The surface that the binder covers is a mostly helical patch on a transposase IS200-like domain-containing protein from Brumimicrobium. It is rich in glutamate, with a few nonpolar and basic side chains among the acids and a loop at its edge. The binder is a 67-residue minibinder. All structures and outcomes here are computed predictions, untested by experiment.

Target sequence: MKNSKLPQRKNIRLEGYDYGSSGYYFVTINSREFRHTFGSIENKVMYLSPLGEIIVEEWEFTGELRQNVKLHEYVVMPDHFHAIIEIRYSRNKNNIPGEFKASKHTLSSIIRAFKASVTKRNIKMNPGDTKSVWHNRFHDRIIRNNRELQNKKRYVLNNVKDWKG

Starting binder sequence: MSEYDLLRELSILRVQIFKNGDTSLFSSLSPEIREALVKTGEKMLKEGQVNGEEKKEKYKEVIEKLK

A model of the two together, with the target as the first chain:
């Protein structure tokens, strides 16, 4: 008898979608020179700067561009950004993985486009500041199992509360 | 304006208006943009993408102000 995931939960799962083709990534992107340009935390509450608001807008847009990208928890801190992003790859059959089109939608491509868009908008808002708003690298780590996923979600959700400013 | 640029602008406005509650932009929105935002907000409510009664009421209020 095949494993029945039939609608005990009213078709929560997408028909035909291979969830085993997903990658979950924990991403950290720091501000340029670790300056508190994204906002400030006061009494355990984050107050976004105009640049911090741009970060939220561009990140949300990233999730709206592609059905194969899903945004999970994220947080904008005064000097860094953390996000959990799920990238659902095409169902893996026996095709050449990473063909030219697939490489355009890799994590690197997504994050570089996001970073560039934020900087471009910040320059328009502050014409005297022509530099990137970011540290020149970002960090990512594949999340390998559900325990890691829950740990990272908890870390993100507690980040503002735990800020040592 | 490209289709990509329009989608991006609508996404930004959605966040500013619905998520952040920023009503200061209403007077500068074209009728076409207002209609698109109304349709998006109504679709999100219909499809259960807005969770919590307080958020649902906020969305309904914004939709009515856009009309």
């Amino acid at each position: 008898m095949k494993n029945s995931k039939l609608p005990q939960r009213k078709n929560i799962r997408l028909e035909g979608y291979d969830y085993g083709s997903s990658g979950y990534y924990f991403v950290t992107i720091n501000s340029r020179e670790f300056r508190h340009t994204f906002g400030s935390i006061e009494n355990k509450v984050m107050y976004l700067s105009p640049l911090g608001e741009i970060i939220v807008e561009e990140w949300e847009f990233t999730g709206e561009l592609r059905q194969n990208v899903k945004l999970h928890e994220y947080v904008v801190m005064p000097d860094h950004f953390h996000a959990i992003i799920e990238i659902r790859y095409s169902r893996n059959k026996n095709n050449i993985p990473g063909e030219f089109k697939a490489s355009k939608h890799t994590l690197s491509s997504i994050i570089r486009a996001f970073k560039a868009s934020v900087t471009k908008r910040n320059i328009k808002m502050n014409p005297g500041d022509t530099k990137s708003v970011w540290h020149n690298r970002f960090h990512d780590r594949i999340i390998r199992n559900n325990r890691e996923l829950q740990n990272k979600k908890r870390y993100v959700l507690n980040n503002v509360k735990d800020w040592k400013g | 304006m490209s289709e990509y640029d329009l989608l991006r602008e609508l996404s930004i406005l959605r966040v500013q208006i619905f998520k952040n509650g920023d009503t200061s932009l209403f007077s500068s929105l074209s009728p076409e943009i207002r209609e698109a935002l109304v349709k998006t907000g109504e679709k999100m409510l219909k499809e259960g993408q807005v969770n919590g009664e307080e958020k649902k009421e906020k969305y309904k209020e914004v939709i009515e102000k856009l009309k």

Every change is made in the binder, and each variant is built on and compared with the current lead, the best design so far. The first lead is the starting design, which has no reliable placement on the target.

## Variant 1

What is your verdict on Ser11→Thr + Arg14→Phe + Val15→Pro: tighter, looser or the same binding?

Prediction: Looser. Neither design settles on the target, so contacts cannot explain the difference. All three positions lie in the binder's first helix, which proline may disrupt. The starting design stays.

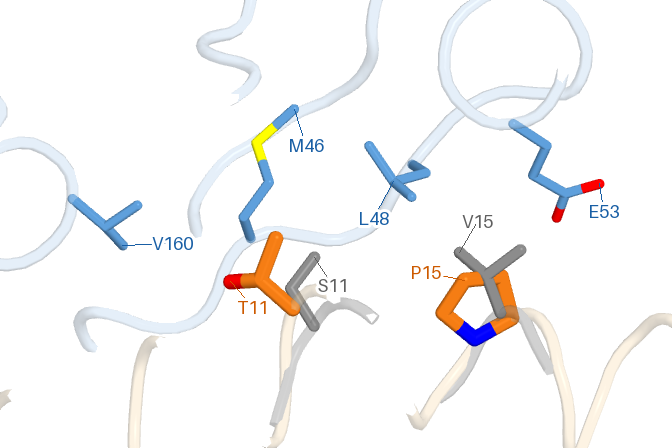
Ser11→Thr and Val15→Pro near target Met46, Leu48, Glu53 and Val160, with the old binder laid onto the new pose, old side chains in gray, new in orange and target residues in blue. Dashes in these pictures mark polar contacts in a single prediction; the text goes by what most predictions agree on, which may be fewer bonds.

## Variant 2

Does Asn20→Arg affect how the binder binds the target?

Prediction: It seems to; binding improves. The binder now takes a defined position. Arg20, in the first helix, forms salt bridges with target Glu53 and Glu57, rests against Glu53 and hydrogen-bonds to its backbone. A long, positive side chain plausibly anchors this acidic spot as a short, neutral one cannot. This becomes the current lead.

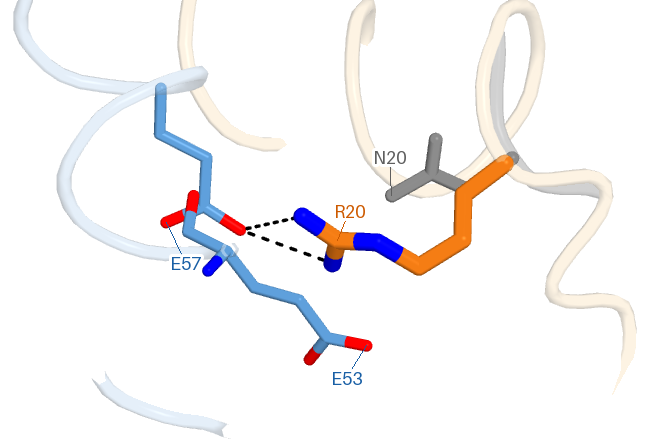
Asn20→Arg with target Glu53 and Glu57.

## Variant 3

True or false: Arg8→His + Arg14→Thr + Arg20→Val changes binding very little.

Prediction: False; binding deteriorates sharply. In the lead, Arg8 pairs with target Glu58 and lies against Phe61, Arg14 pairs with Glu60 and Glu64, and Arg20 with Glu53 and Glu57. Without them, no dependable pose remains. Losing three positive charges from one helix probably matters, though their shares cannot be separated here.

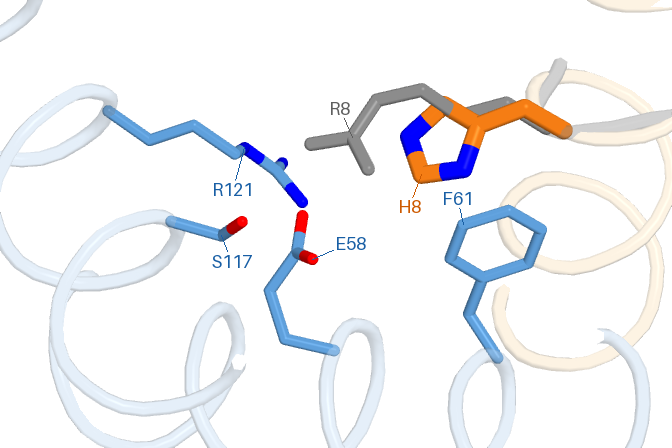
Arg8→His laid onto the earlier pose, with target Glu58, Phe61, Ser117 and Arg121.

## Variant 4

What is the binding outcome of Arg8→Ile alone?

Prediction: A large reduction. The binder loses its defined placement. Isoleucine could in principle touch target Phe61 and avoids Arg8's closeness to the like-charged target Arg121, but it cannot form the salt bridge with Glu58. That pairing appears to outweigh any repulsion.

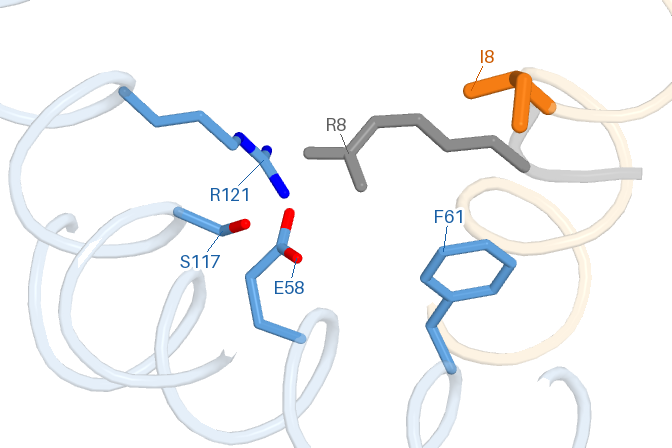
Arg8→Ile laid onto the earlier pose, with target Glu58, Phe61, Ser117 and Arg121.

## Variant 5

Does Tyr4→Trp + Arg8→Val + Arg20→Lys give stronger binding than the current lead?

Prediction: No, binding weakens greatly. The lead's Tyr4, early in the first helix, sits against target Phe61 and Leu65, but this variant has no trustworthy pose in which to judge tryptophan or lysine. Losing Arg8 could account for the result by itself.

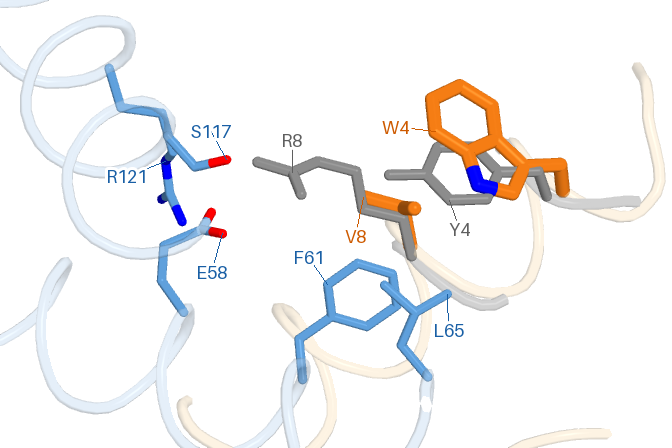
Tyr4→Trp and Arg8→Val laid onto the earlier pose, with target Glu58, Phe61, Leu65, Ser117 and Arg121.

## Variant 6

What happens to binding if we go with Tyr4→Ile + Arg20→Lys?

Prediction: It improves. Ile4 keeps the nonpolar contacts with target Phe61 and Leu65, so a ring seems unnecessary. Lys20 keeps both salt bridges, though it gives up the packing and backbone hydrogen bond at target Glu53.

The binder also shifts: its Arg8 moves away from target Arg121, and its Gln16 loses contact with target Glu57. Less charge repulsion may help, but neither change can be credited alone. This is the new lead.

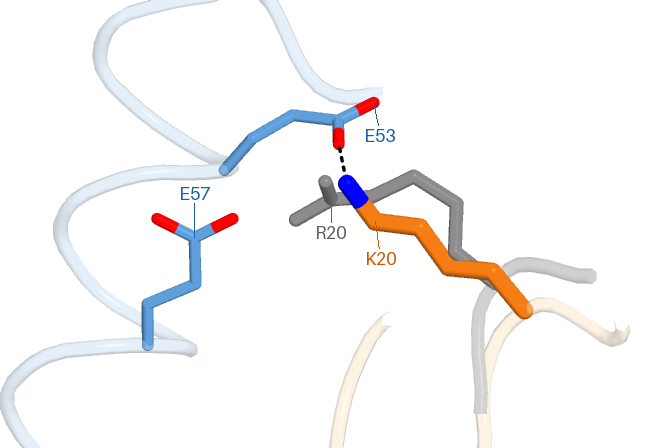
Arg20→Lys with target Glu53 and Glu57.

## Variant 7

Give a verdict on Ile17→Met + Lys20→Arg + Asn51→Gln: tighter, looser or the same?

Prediction: Much tighter. In a binder loop, Gln51 hydrogen-bonds to target Gln67, where the shorter asparagine made no lasting contact. Arg20 lies against target Glu53 again and keeps that salt bridge, though not the one to Glu57. Position 17, in the first helix, has no persistent contact before or after.

Elsewhere, binder Gln16 regains its hydrogen bond to target Glu57, and Lys55 in the binder's fourth helix rests on and pairs with target Glu64. The broader interface may explain the gain, and all three changes carry forward.

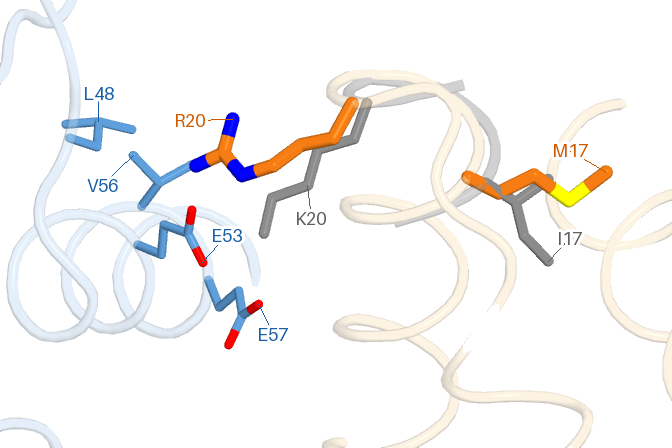
Lys20→Arg and Ile17→Met with target Leu48, Glu53, Val56 and Glu57.

## Variant 8

Tell me whether Arg8→Leu + Ser11→Phe affects binding.

Prediction: It seems to; binding weakens severely. The lead's Arg8 and Ser11 both touch target Phe61, and with two hydrophobic replacements the binder finds no clear position. Leucine forfeits the salt bridge to target Glu58, and phenylalanine may crowd a space that suits serine.

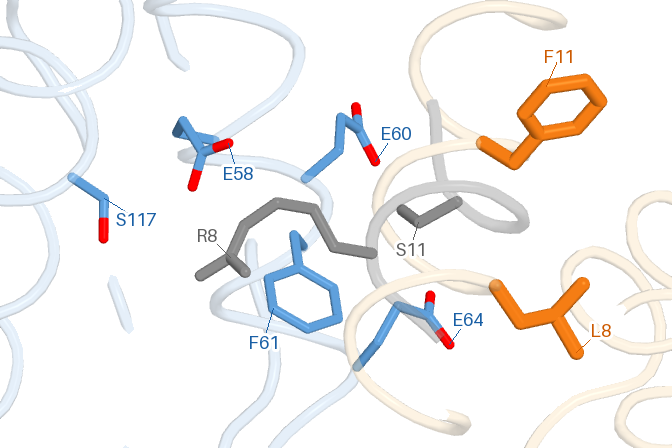
Arg8→Leu and Ser11→Phe laid onto the earlier pose, with target Glu58, Glu60, Phe61, Glu64 and Ser117.

## Variant 9

True or false: Val15→Ala makes little difference to binding.

Prediction: False; binding deteriorates a great deal. Val15, in the first helix, nestles against target Glu60, and with alanine the placement becomes uncertain. Glutamate has a nonpolar stem below its charged tip, and valine probably supplies packing there that alanine is too small to provide.

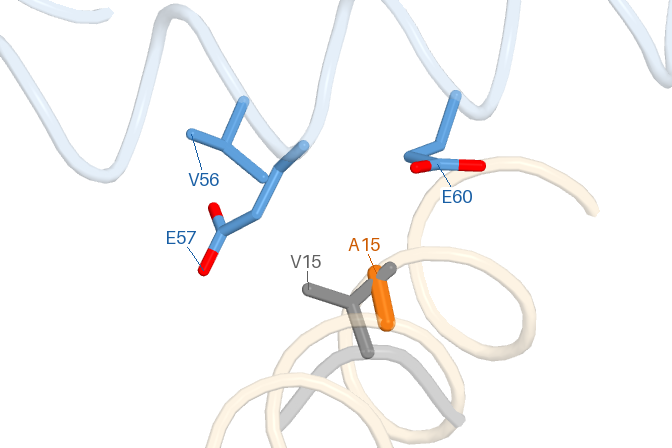
Val15→Ala with target Val56, Glu57 and Glu60.

## Variant 10

What is the outcome for binding of Arg8→Lys + Ile12→Glu + Lys55→His?

Prediction: A steep reduction. No reliable pose survives. Ile12, in the first helix, had rested on target Glu57, so glutamate there would put acid beside acid. Histidine, mostly neutral, is a poor substitute in Lys55's salt bridge to target Glu64. Lys8 keeps a positive charge, but with two other changes present we cannot tell whether it could replace arginine.

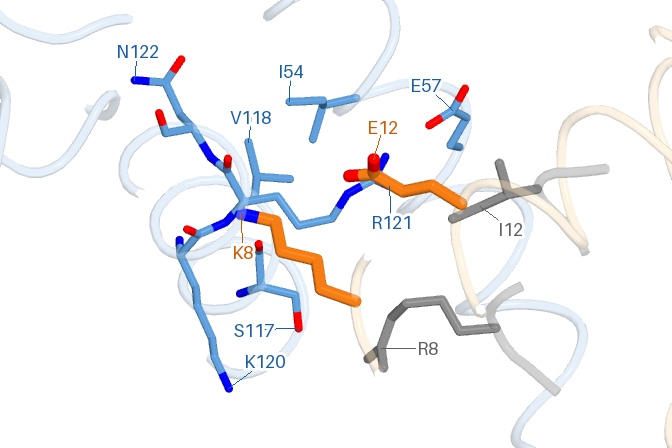
Arg8→Lys and Ile12→Glu laid onto the earlier pose, with target residues including Ile54, Glu57, Ser117 and Arg121.

## Variant 11

Does Ile12→Gln + Arg14→Lys + Gln49→Arg strengthen binding?

Prediction: No, binding weakens greatly. In the lead, Ile12 covers target Glu57, Arg14 pairs with Glu60 and Glu64, and the binder's loop residue Gln49 only grazes target Gln67. The variant cannot be placed with confidence. A polar residue at 12 or lysine's shorter reach at 14 could be responsible, but neither is isolated.

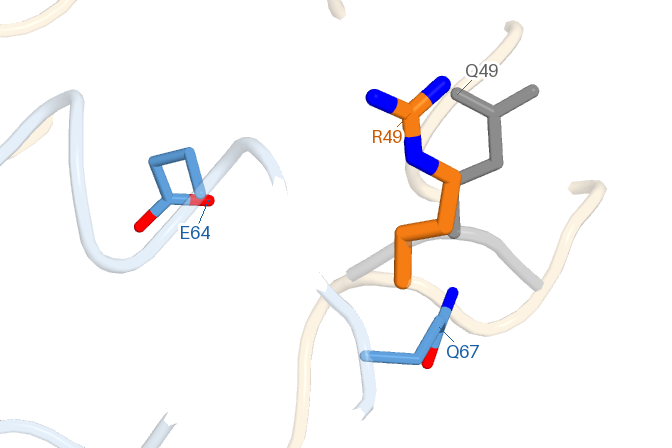
Gln49→Arg laid onto the earlier pose, with target Glu64 and Gln67.

## Variant 12

What happens to binding with Leu25→Lys + Ile33→Thr + Lys65→Arg?

Prediction: It improves. These positions, in the binder's second, third and fourth helices, make no sustained target contact before or after, and binder Arg14 even loses its salt bridge to target Glu60. The contacts do not explain the gain; added positive charge or an effect on the fold might. This becomes the current lead.

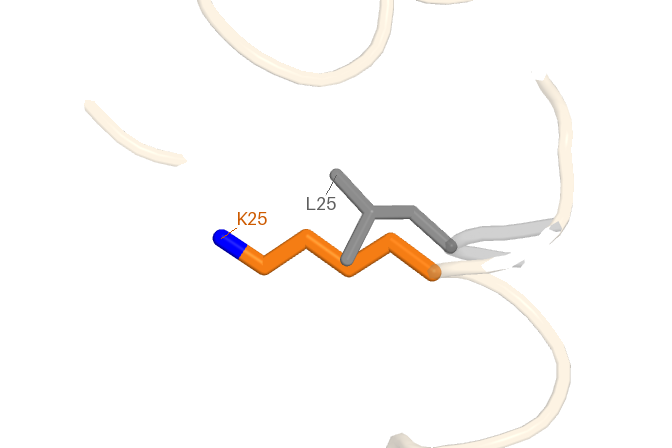
Leu25→Lys, with no target residue close enough to be drawn.

## Variant 13

What is your verdict on Arg8→Val: tighter, looser or the same binding?

Prediction: Far looser. In this lead, Arg8 hydrogen-bonds to target Ser117 as well as pairing with Glu58 and touching Phe61. Short, nonpolar valine can supply neither polar interaction, which is probably why the binder no longer settles.

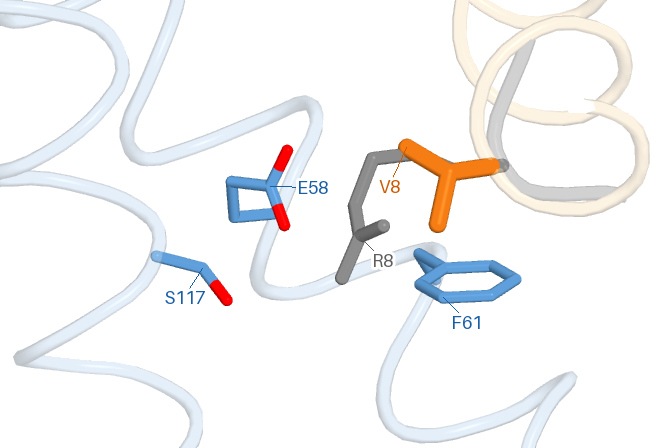
Arg8→Val laid onto the earlier pose, with target Glu58, Phe61 and Ser117.

## Variant 14

Does Leu7→Pro + Arg8→Glu + Ile12→Leu affect binding?

Prediction: It seems to; binding weakens drastically. The defined pose is lost. Proline replaces a leucine that lay against target Phe61 and may distort the first helix, while Glu8 would face target Glu58 with a like charge. Either could mask whatever leucine does in place of Ile12 beside target Glu57.

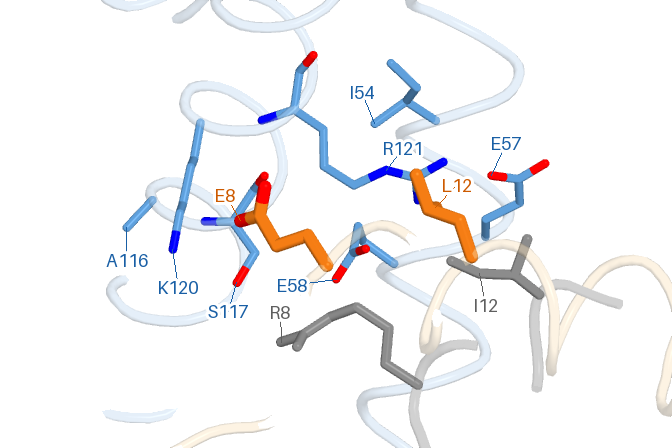
Arg8→Glu and Ile12→Leu laid onto the earlier pose, with target residues including Glu57, Glu58, Ser117 and Arg121.

## Variant 15

True or false: Arg8→Val + Lys19→Leu + Lys55→Thr leaves binding much as it is.

Prediction: False; binding deteriorates sharply. The binder has no dependable placement, as with Arg8→Val alone, so we learn little about the other changes. They remove Lys19, which only brushes target Val56, Glu60 and Tyr74 from the first helix, and Lys55, a partner of target Glu64.

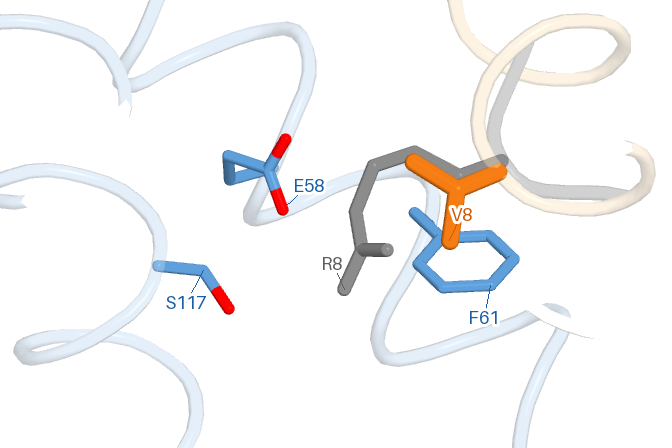
Arg8→Val laid onto the earlier pose, with target Glu58, Phe61 and Ser117.

## Variant 16

What is the binding outcome of Ile4→Met + Ser11→Thr + Gln49→His?

Prediction: No meaningful shift. Met4 touches target Leu65 in addition to Phe61, Thr11 adds Glu60 and Glu64 to its Phe61 contact, and binder Arg14 regains target Glu60. However, His49 rests on target Gln67 without Gln49's backbone hydrogen bond, and binder Gln51 and Tyr59 lose their hydrogen bonds to target Gln67 and Glu64. Gains and losses seem to cancel, and the lead stays.

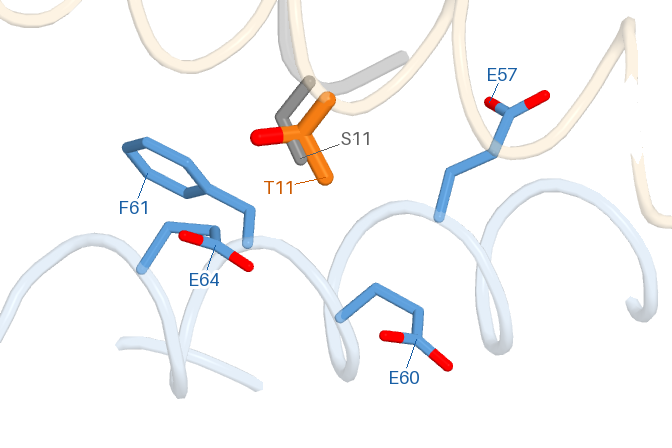
Ser11→Thr with target Glu57, Glu60, Phe61 and Glu64.

## Variant 17

Does Ile12→Val + Lys19→Glu bring about stronger binding than the current lead?

Prediction: No, binding weakens greatly. Val12 still touches target Glu57, but Glu19 loses lysine's glancing contacts and the binder shifts. Its Ser11 gains a hydrogen bond to target Glu64 and its Arg14 a salt bridge to Glu60, while its Gln51 lets go of Gln67 and its Lys55 of Glu64. Charge reversal near an acidic surface is a plausible cause, though the smaller valine may contribute.

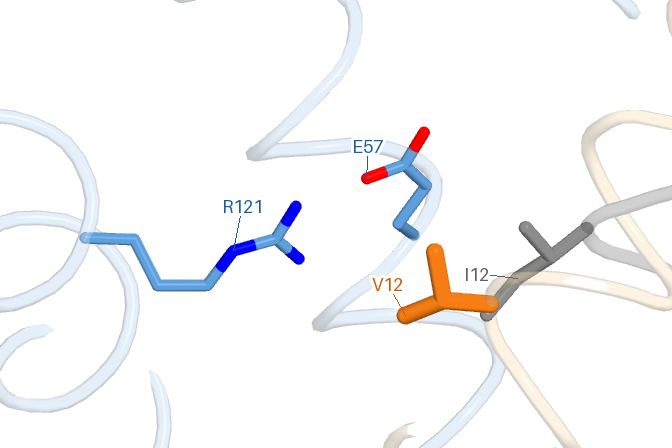
Ile12→Val with target Glu57 and Arg121, the old binder laid onto the new pose.

## What this target wants

The best design is variant 12, which has a confidently modelled interface and is predicted to bind far better than the start. It carries Tyr4→Ile + Ile17→Met + Asn20→Arg + Leu25→Lys + Ile33→Thr + Asn51→Gln + Lys65→Arg.

Final binder sequence: MSEIDLLRELSILRVQMFKRGDTSKFSSLSPETREALVKTGEKMLKEGQVQGEEKKEKYKEVIERLK

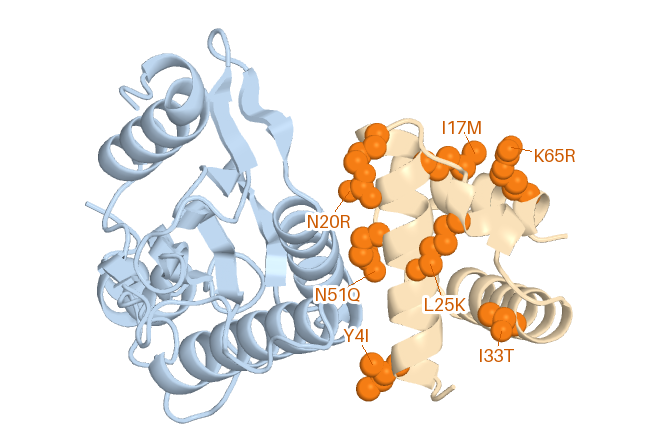
The whole final complex, with the target in pale blue, the binder in pale orange and side chains that differ from the start as orange spheres.

The predictions favor a first helix that lays positive side chains along the target's glutamates. Arg8 has the strongest support, meeting target Glu58, Phe61 and Ser117; every variant that replaces it loses a reliable pose. Position 20 suits arginine, or apparently lysine, beside target Glu53 and Glu57, while binder Arg14 pairs with target Glu64.

Between the charges, they favor close packing: binder Ile4, Leu7 and a small residue at 11 around target Phe61, and binder Ile12 and Val15 on the stems of target Glu57 and Glu60. Polar contacts complete the interface, from binder Gln16 to target Glu57, Gln49 and Gln51 to target Gln67, and Lys55 and Tyr59 to target Glu64.

The clearest things to avoid, by these predictions, are a nonpolar residue at 8 and shrinking Val15 to alanine. Proline in the first helix and new acidic residues at 8, 12 or 19 also look unfavorable, though they appear only alongside other changes.